Client: What stands out at this site on the HTH iclR-type domain-containing protein from Alphaproteobacteria?

Consultant: A helix-borne histidine, which both the heavy-chain CDR-H2 and CDR-H3 loops of the starting antibody reach. Every structure and binding effect here, however plausible, is a prediction and not a measurement.

Client: The target sequence is: MSNKQILEHASAYFKSNFPKLEAEAIICFLVFMDLGDGASVGDVARGVGMTEPGCYHFLTQLTGGSGVAAGVGLVSFENAGGGKTLLHMTDLGQSASDAVQQSFG

The starting Fv is: VH: QVQLQQSGPELVKPGASVKMSCKASGYTFTGNAIGWVKQRTGQGLEWIGEIFPIVGVAYYNEKFKDKATLTADKSSNTAYMQLSSLTSEDSAVYFCARDSEEDPFALGYWGQGTTVTVSS VL: DIELTQSPASLSASVGETVTITCRASGNVGIYLAWYQQKQGKSPQLLVYKASNLADGVPSRFSGSGSGTQYSLKINSLQPEDFGSYYCQHGSSKSYLTFGGGTKLEIK

Folding the sequences together gives this model.
Amino acid sequence: MSNKQILEHASAYFKSNFPKLEAEAIICFLVFMDLGDGASVGDVARGVGMTEPGCYHFLTQLTGGSGVAAGVGLVSFENAGGGKTLLHMTDLGQSASDAVQQSFG
Amino acid sequence: QVQLQQSGPELVKPGASVKMSCKASGYTFTGNAIGWVKQRTGQGLEWIGEIFPIVGVAYYNEKFKDKATLTADKSSNTAYMQLSSLTSEDSAVYFCARDSEEDPFALGYWGQGTTVTVSS
Amino acid sequence: DIELTQSPASLSASVGETVTITCRASGNVGIYLAWYQQKQGKSPQLLVYKASNLADGVPSRFSGSGSGTQYSLKINSLQPEDFGSYYCQHGSSKSYLTFGGGTKLEIK
């Protein structure tokens, strides 16, 4: 699937299901989808062109923390030690990934 | 109600270290970063850095990377800042702050400040 | 790195006047510009986030505006409780957080 098709599906999916989620958080999720389960926060930050703390603010929104992103729950963190954090898809995250990639076609 | 309660004032000698605390309540502690800000008497605000308590990872303004160490204890909902190798330049009020719900890069909630005085 | 330059450094005005404080960025900061009020001996309080949105509980006489590199905080009908210091601040996903130098507002 092309990057343009992924963006079109992501816009439709997130506008419908998580309309308050910020564009930067959506972009972090899309890059995480491309990198795969178990990708590090550092890898996502480099992929999106963010500072690591900038990326953390948005990835934390995806974990279902408080504020505008409360209850989103698309990813979870794993502390791998040594300051390294890994990202995992939740069941809802996998559903979002499938919807964005048009796994039905 | 989100509250950040900071530890009391510190009088310390040059060359020593000091550790101050910022106890959070009224929200899920791991859901937001805790930032730290320095203000010398009669001067402006300086960003020190922030910690993400969910994983205990901290990031620093380059100016403070060899001065400050940020930690968090999830079991007590408390963030800490330690300042090392103190000099008179470190005499200041230090605030902890949490990002706002609407803007992750705006500081919506502030502690009352911890005054550090480094005696000559 | 983004640098923020506030002007004026200090300002005196009478109750009832309208004042404007400016913040100039060394590069484009987009919407990620915030304003704080700090009264003597107190913690800063968020007034404006994302350039123009008032934080909860902030009186409507405050307003933020601007884009790109030029931003302003306007206080209509200045009240005695508005004296103190004002700071602009930037931070974004691509730049580290930084504060302007501050503006001291004194009421005549």
């Amino acid at each position: 699937m092309s990057n343009k098709q992924i963006l079109e599906h992501a816009s439709a999916y997130f506008k419908s299901n998580f309309p308050k989620l910020e564009a930067e958080a959506i972009i972090c999720f899309l890059v995480f989808m491309d990198l795969g389960d178990g990708a590090s926060v550092g890898d996502v930050a480099r992929g999106v062109g963010m500072t690591e703390p900038g990326c953390y603010h948005f990835l934390t929104q995806l974990t279902g923390g408080s504020g505008v992103a409360a209850g989103v729950g698309l990813v979870s963190f794993e502390n791998a030690g040594g300051g390294k954090t890994l990202l995992h898809m939740t069941d809802l995250g996998q559903s979002a990934s499938d919807a964005v990639q048009q796994s039905f076609g | 109600q989100v509250q950040l309660q900071q530890s009391g004032p510190e009088l310390v000698k040059p060359g020593a270290s000091v550790k101050m605390s910022c106890k959070a309540s009224g929200y899920t502690f791991t859901g937001n970063a805790i930032g730290w800000v320095k203000q010398r008497t009669g001067q402006g605000l300086e960003w020190i850095g922030e910690i993400f308590p969910i994983v205990g990872v901290a990031y620093y303004n380059e100016k403070f990377k060899d001065k400050a160490t940020l930690t968090a204890d999830k079991s007590s909902n408390t963030a800490y800042m330690q300042l090392s190798s103190l000099t008179s330049e470190d005499s200041a009020v230090y605030f902890c702050a949490r990002d706002s719900e609407e803007d992750p890069f705006a500081l919506g909630y502030w502690g009352q400040g911890t005054t550090v005085t480094v005696s000559s | 790195d983004i640098e923020l330059t506030q002007s004026p450094a200090s300002l005196s005005a009478s109750v009832g006047e309208t004042v404007t404080i400016t913040c100039r960025a060394s590069g484009n900061v987009g919407i990620y510009l915030a304003w704080y009020q700090q009264k003597q001996g107190k913690s800063p309080q968020l007034l404006v986030y994302k350039a123009s949105n008032l934080a909860d509980g902030v009186p409507s006489r405050f307003s933020g505006s601007g884009s790109g590199t030029q931003y302003s905080l306007k206080i209509n009908s200045l009240q005695p409780e508005d004296f103190g210091s004002y700071y602009c601040q930037h931070g974004s996903s691509k730049s580290y957080l930084t504060f302007g130098g501050g503006t001291k507002l004194e009421i005549k």

Numbering runs sequentially along each chain. HC and LC mark the antibody's heavy and light chains; unmarked residues are the target's.

HC Phe52 rests on Pro53, Tyr56 and that histidine, His57; HC Val57 meets Tyr56 and Gly83. What would you anticipate from HC phenylalanine 52 to leucine with HC valine 57 to alanine?

Consultant: A steep predicted decline. The leucine keeps only Tyr56 and the alanine has no steady contact, so the smaller pair probably leaves the helix poorly covered.

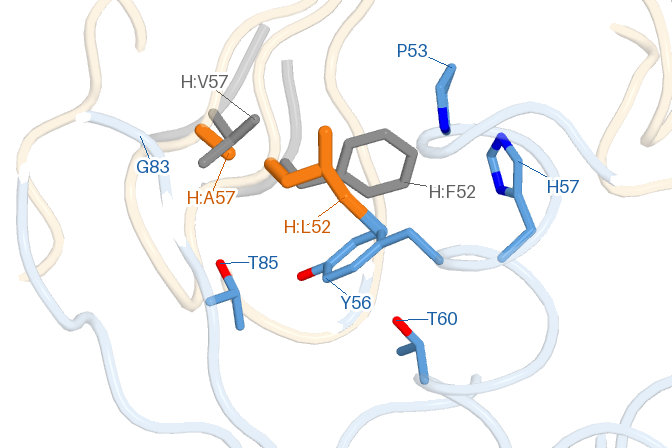
HC phenylalanine 52 to leucine and valine 57 to alanine by Pro53, Tyr56 and His57, with old side chains gray, new ones orange and target residues blue. Each close-up shows one of several predicted models, with close polar atoms joined by dashes; the discussion ignores those that don't recur across predictions.

Client: HC Phe105 covers Gly54, His57 and Phe58. LC Ser93 touches Met50 and hydrogen-bonds to Thr51, backbone to backbone. Can HC phenylalanine 105 to histidine with LC serine 93 to tyrosine out-bind the incumbent, our best so far?

Consultant: No, it is predicted to fall short. The tyrosine adds Glu24 and Phe58, but the histidine retains only Phe58. A smaller, polar ring may fit this patch less well.

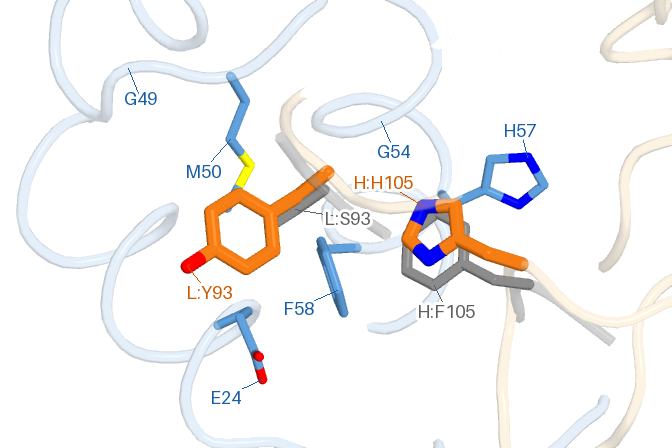
HC phenylalanine 105 to histidine and LC serine 93 to tyrosine near Glu24, Met50, His57 and Phe58.

Client: HC Ile54 lies against Phe77; LC Lys94 grazes Gly49 and Thr51. Does HC isoleucine 54 to leucine with LC lysine 94 to glutamine improve binding, or is it a liability?

Consultant: Neither; it is modelled as neutral. The leucine adds Thr63 and the glutamine hydrogen-bonds to the Gly49 backbone, apparently for little net gain. The starting design stays.

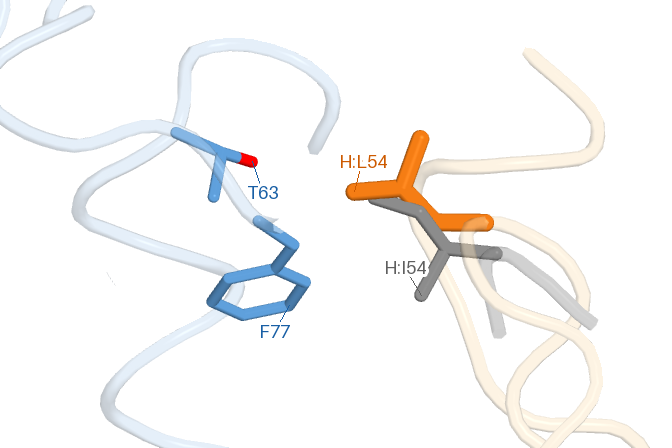
HC isoleucine 54 to leucine beside Thr63 and Phe77.

Client: LC Tyr96 sits on Thr51 and Pro53. Weaker or stronger: LC tyrosine 96 to proline, with that grazing LC lysine 94 to arginine?

Consultant: Stronger, as computed, so both edits carry forward. The arginine bonds to the Gly49 backbone, while the proline has no steady contact. Glutamine makes that bond in a neutral candidate, so contacts hardly explain this; proline might stiffen CDR-L3 helpfully.

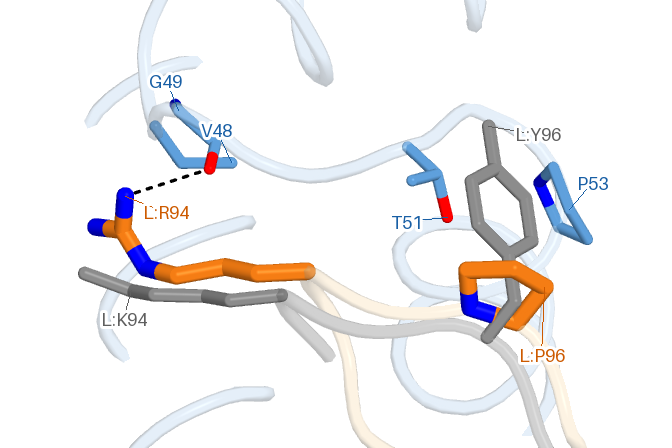
LC lysine 94 to arginine and tyrosine 96 to proline near Gly49, Thr51 and Pro53.

Client: HC Tyr59 spans Glu52, Pro53 and Tyr56, hydrogen-bonding to Glu52; HC Glu101 has no steady partner. Can you tell me whether HC tyrosine 59 to valine with HC glutamate 101 to isoleucine improves or worsens binding?

Consultant: It greatly worsens predicted binding. The valine reaches only Pro53, and although the isoleucine finds Gly67, the salt bridge from LC Lys50 to Glu22 disappears. Losing the broad ring and that charge pair plausibly outweighs the additions.

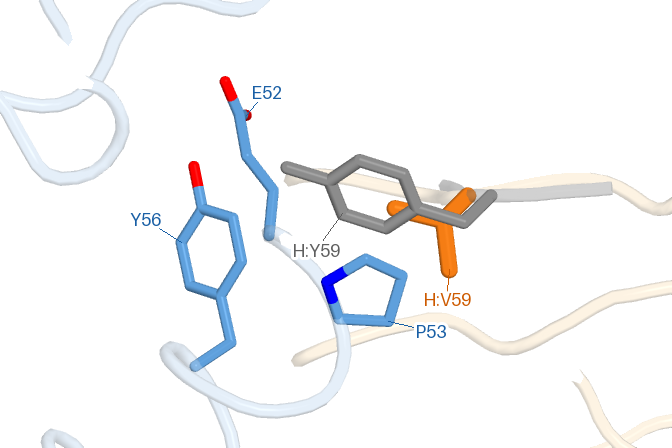
HC tyrosine 59 to valine beside Glu52, Pro53 and Tyr56.

Client: In the incumbent, HC Asn32 lacks steady contact and HC Ile54 touches Thr63 and Phe77. What do you expect from HC asparagine 32 to histidine with HC isoleucine 54 to valine?

Consultant: Essentially no predicted change. The histidine brushes Ser66, and the valine keeps Phe77 without Thr63, which suggests that Thr63 contributes little.

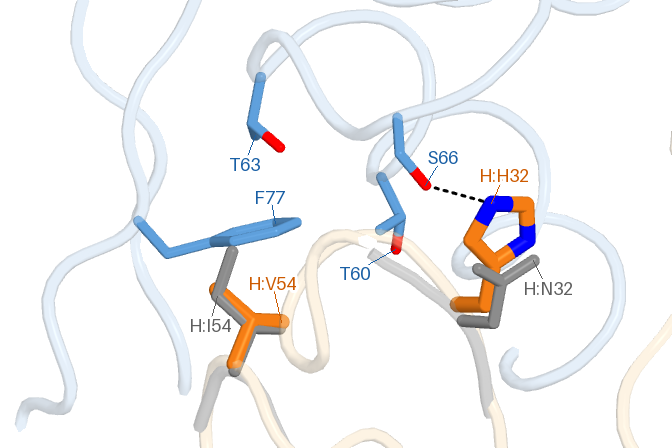
HC asparagine 32 to histidine and isoleucine 54 to valine near Thr63, Ser66 and Phe77.

Client: With HC Phe52 on Pro53, Tyr56 and His57, and HC Val57 on Tyr56 and Gly83, can HC phenylalanine 52 to leucine plus HC valine 57 to glutamine beat the incumbent?

Consultant: No, it falls far short in the prediction. The leucine holds only Tyr56, the glutamine only Gly83. Both candidates with this leucine fare badly, implicating the lost ring, though both also remove HC Val57.

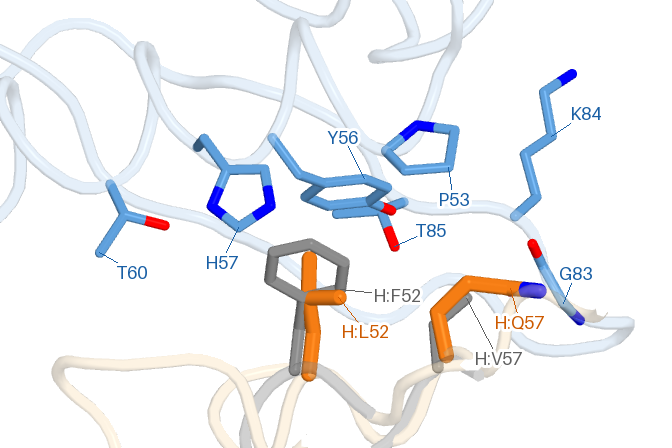
HC phenylalanine 52 to leucine and valine 57 to glutamine near Tyr56, His57 and Gly83.

Client: LC Ser93 now touches Met50 and Phe58 and bonds to Thr51; LC Arg94 bonds to Gly49. Is LC serine 93 to threonine with LC arginine 94 to tyrosine a help or a liability?

Consultant: It improves computed binding and becomes the incumbent. The threonine keeps Met50 and the backbone pairing with Thr51; the tyrosine only skims Gly49, Met50 and Thr51. Local contacts thin out, but HC Pro104 gains a backbone bond to His57, so the antibody may settle differently.

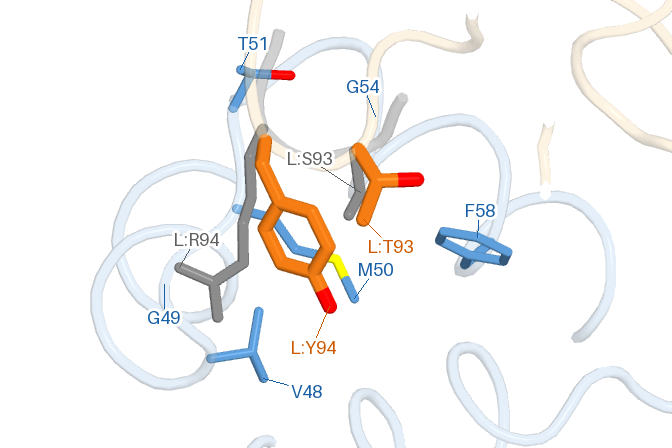
LC serine 93 to threonine and arginine 94 to tyrosine by Gly49, Met50 and Thr51.

Client: HC Glu50 presses against His57 and hydrogen-bonds to it; HC Ala33 just brushes it. Weaker or stronger: HC alanine 33 to asparagine with HC glutamate 50 to leucine?

Consultant: Much weaker, by prediction, with no reliable bound arrangement from which to read contacts. Leucine cannot replace the carboxylate's hydrogen bond, and asparagine might crowd the histidine; either could be responsible.

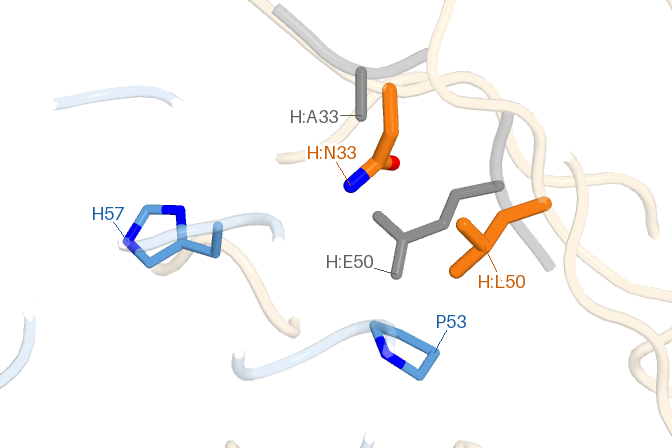
HC alanine 33 to asparagine and glutamate 50 to leucine near Pro53 and His57.

Client: HC Tyr59 still bonds to Glu52 and covers Pro53 and Tyr56; HC Gly108 has no steady contact. Does HC tyrosine 59 to phenylalanine with HC glycine 108 to alanine improve or worsen binding?

Consultant: It improves it in the model, and both edits are kept. The phenylalanine touches all three residues without the hydrogen bond, while the alanine finds no partner. Perhaps the hydroxyl never repays the cost of shedding its water.

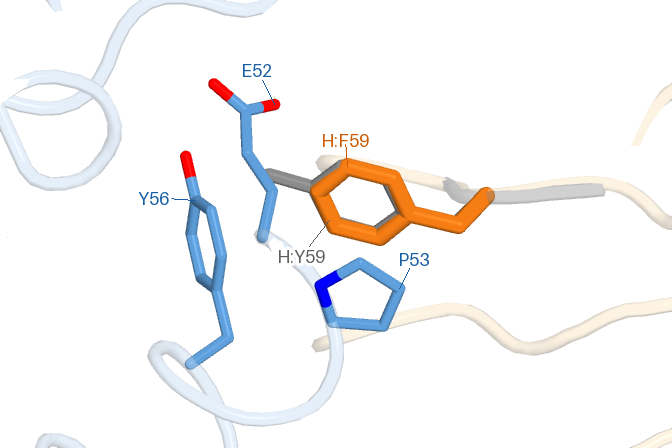
HC tyrosine 59 to phenylalanine against Glu52, Pro53 and Tyr56.

Client: LC Thr93 holds Met50 and Thr51, and LC Tyr94 skims that loop. What would you anticipate from LC threonine 93 to valine with LC tyrosine 94 to isoleucine?

Consultant: Essentially the same predicted binding. The valine keeps both contacts and adds Phe58; the isoleucine grazes Gly49 and Thr51. The bond to Thr51 uses backbone atoms, which probably explains the tolerance.

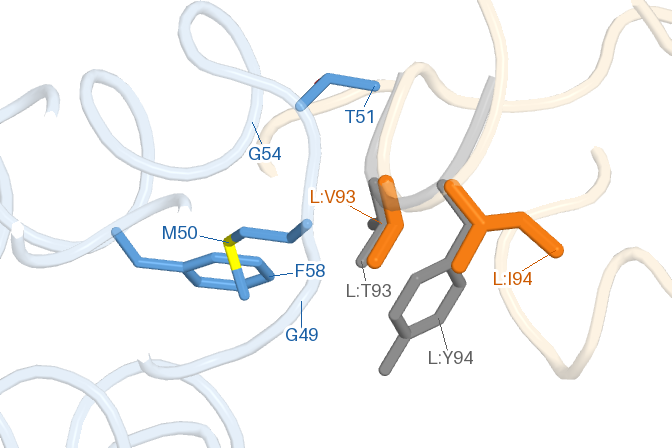
LC threonine 93 to valine and tyrosine 94 to isoleucine near Met50, Thr51 and Phe58.

Client: HC Ala108 has no steady partner, and LC Tyr94 lightly touches Gly49, Met50 and Thr51. Can HC alanine 108 to glycine with LC tyrosine 94 to lysine out-bind the incumbent?

Consultant: No, the prediction is a tie. The glycine stays clear and the lysine grazes Gly49 and Thr51. Light-chain bonds to Glu22 and Thr51 drop away, yet neither edited side chain seems essential.

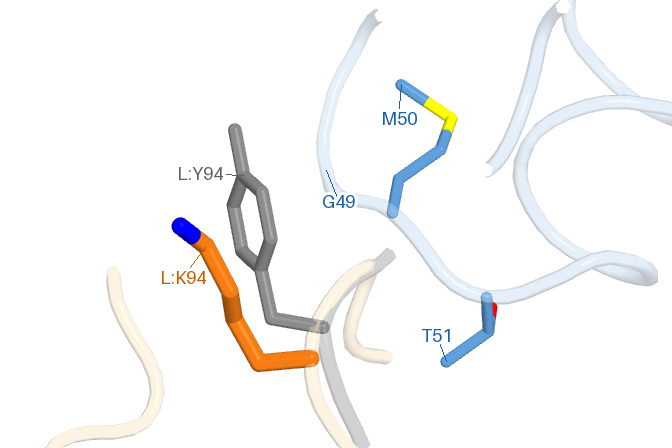
LC tyrosine 94 to lysine by Gly49, Met50 and Thr51.

Client: HC Thr30 brushes Thr60, and HC Phe59 covers Glu52, Pro53 and Tyr56. Is HC threonine 30 to valine with HC phenylalanine 59 to tyrosine an improvement or a liability?

Consultant: A predicted liability. The valine loses Thr60, and the tyrosine packs as before without a hydrogen bond. An unpaired hydroxyl could be costly, though HC Pro104 also slips off Phe58.

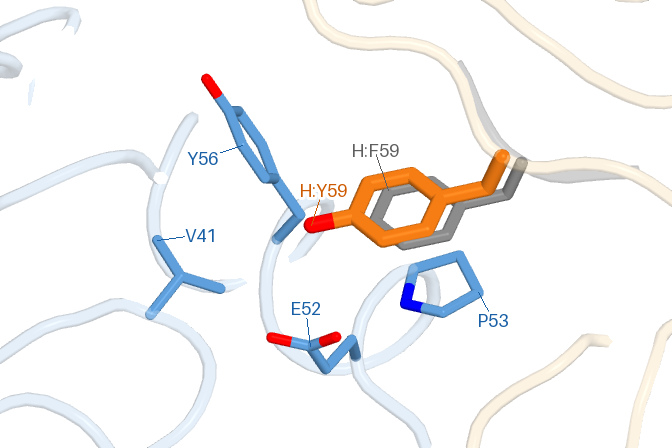
HC phenylalanine 59 to tyrosine near Glu52, Pro53 and Tyr56.

Client: From those same incumbent contacts, weaker or stronger: HC phenylalanine 59 to tyrosine, now with the loop-skimming LC tyrosine 94 to leucine?

Consultant: Weaker, as modelled, even though the new tyrosine does bond to Glu52. The leucine grazes Gly49 and Thr51. Since LC position 94 otherwise looks tolerant, the restored hydroxyl is the likelier cause, paired or not.

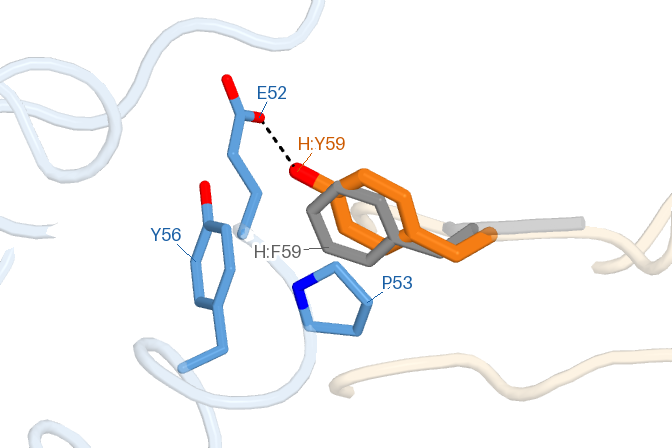
HC phenylalanine 59 to tyrosine alongside Glu52, Pro53 and Tyr56.

Client: HC Val57 meets Tyr56 and Gly83; HC Phe105 covers Gly54, His57 and Phe58. Can you say whether HC valine 57 to leucine with HC phenylalanine 105 to tyrosine improves or worsens binding?

Consultant: It worsens computed binding. Both keep their partners, while HC Val55 trades packing on Asn79 for Tyr56. The contacts offer no clear explanation; extra bulk or polarity may be unwelcome.

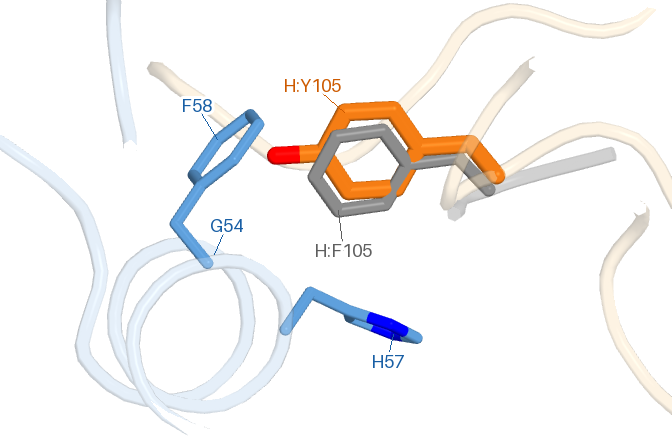
HC phenylalanine 105 to tyrosine by Gly54, His57 and Phe58.

Client: Which design is best overall?

Consultant: The incumbent, carrying HC Phe59 and Ala108 with LC Thr93, Tyr94 and Pro96. It has a confidently modelled interface and is predicted to bind far better than the start.

Its sequence is: VH: QVQLQQSGPELVKPGASVKMSCKASGYTFTGNAIGWVKQRTGQGLEWIGEIFPIVGVAFYNEKFKDKATLTADKSSNTAYMQLSSLTSEDSAVYFCARDSEEDPFALAYWGQGTTVTVSS VL: DIELTQSPASLSASVGETVTITCRASGNVGIYLAWYQQKQGKSPQLLVYKASNLADGVPSRFSGSGSGTQYSLKINSLQPEDFGSYYCQHGSTYSPLTFGGGTKLEIK

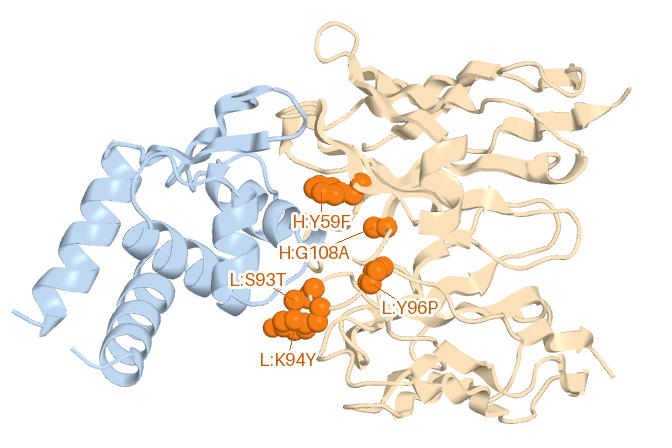
The whole final complex, target pale blue and binder pale orange, with side chains that differ from the start as orange spheres.

Client: So what does this target want?

Consultant: Because the edits come in pairs, single-position lessons are inferences. The predictions favor phenylalanines at HC 52, 59 and 105, covering the helix from Glu52 to Phe58, with HC Glu50 and the HC Pro104 backbone hydrogen-bonding to His57. They favor compact valine at HC 57 beside Tyr56, and accept several aliphatic side chains at HC 54 against Phe77.

On the light chain, the favored design keeps LC Lys50 paired with Glu22, LC Tyr32 bonded to Glu22 and Glu24, and proline at LC 96. Threonine or valine suits LC 93, whose backbone pairs with Thr51, and LC 94 is permissive. The predictions argue against shrinking the three rings, making them more polar, or leaving His57 without its acidic partner.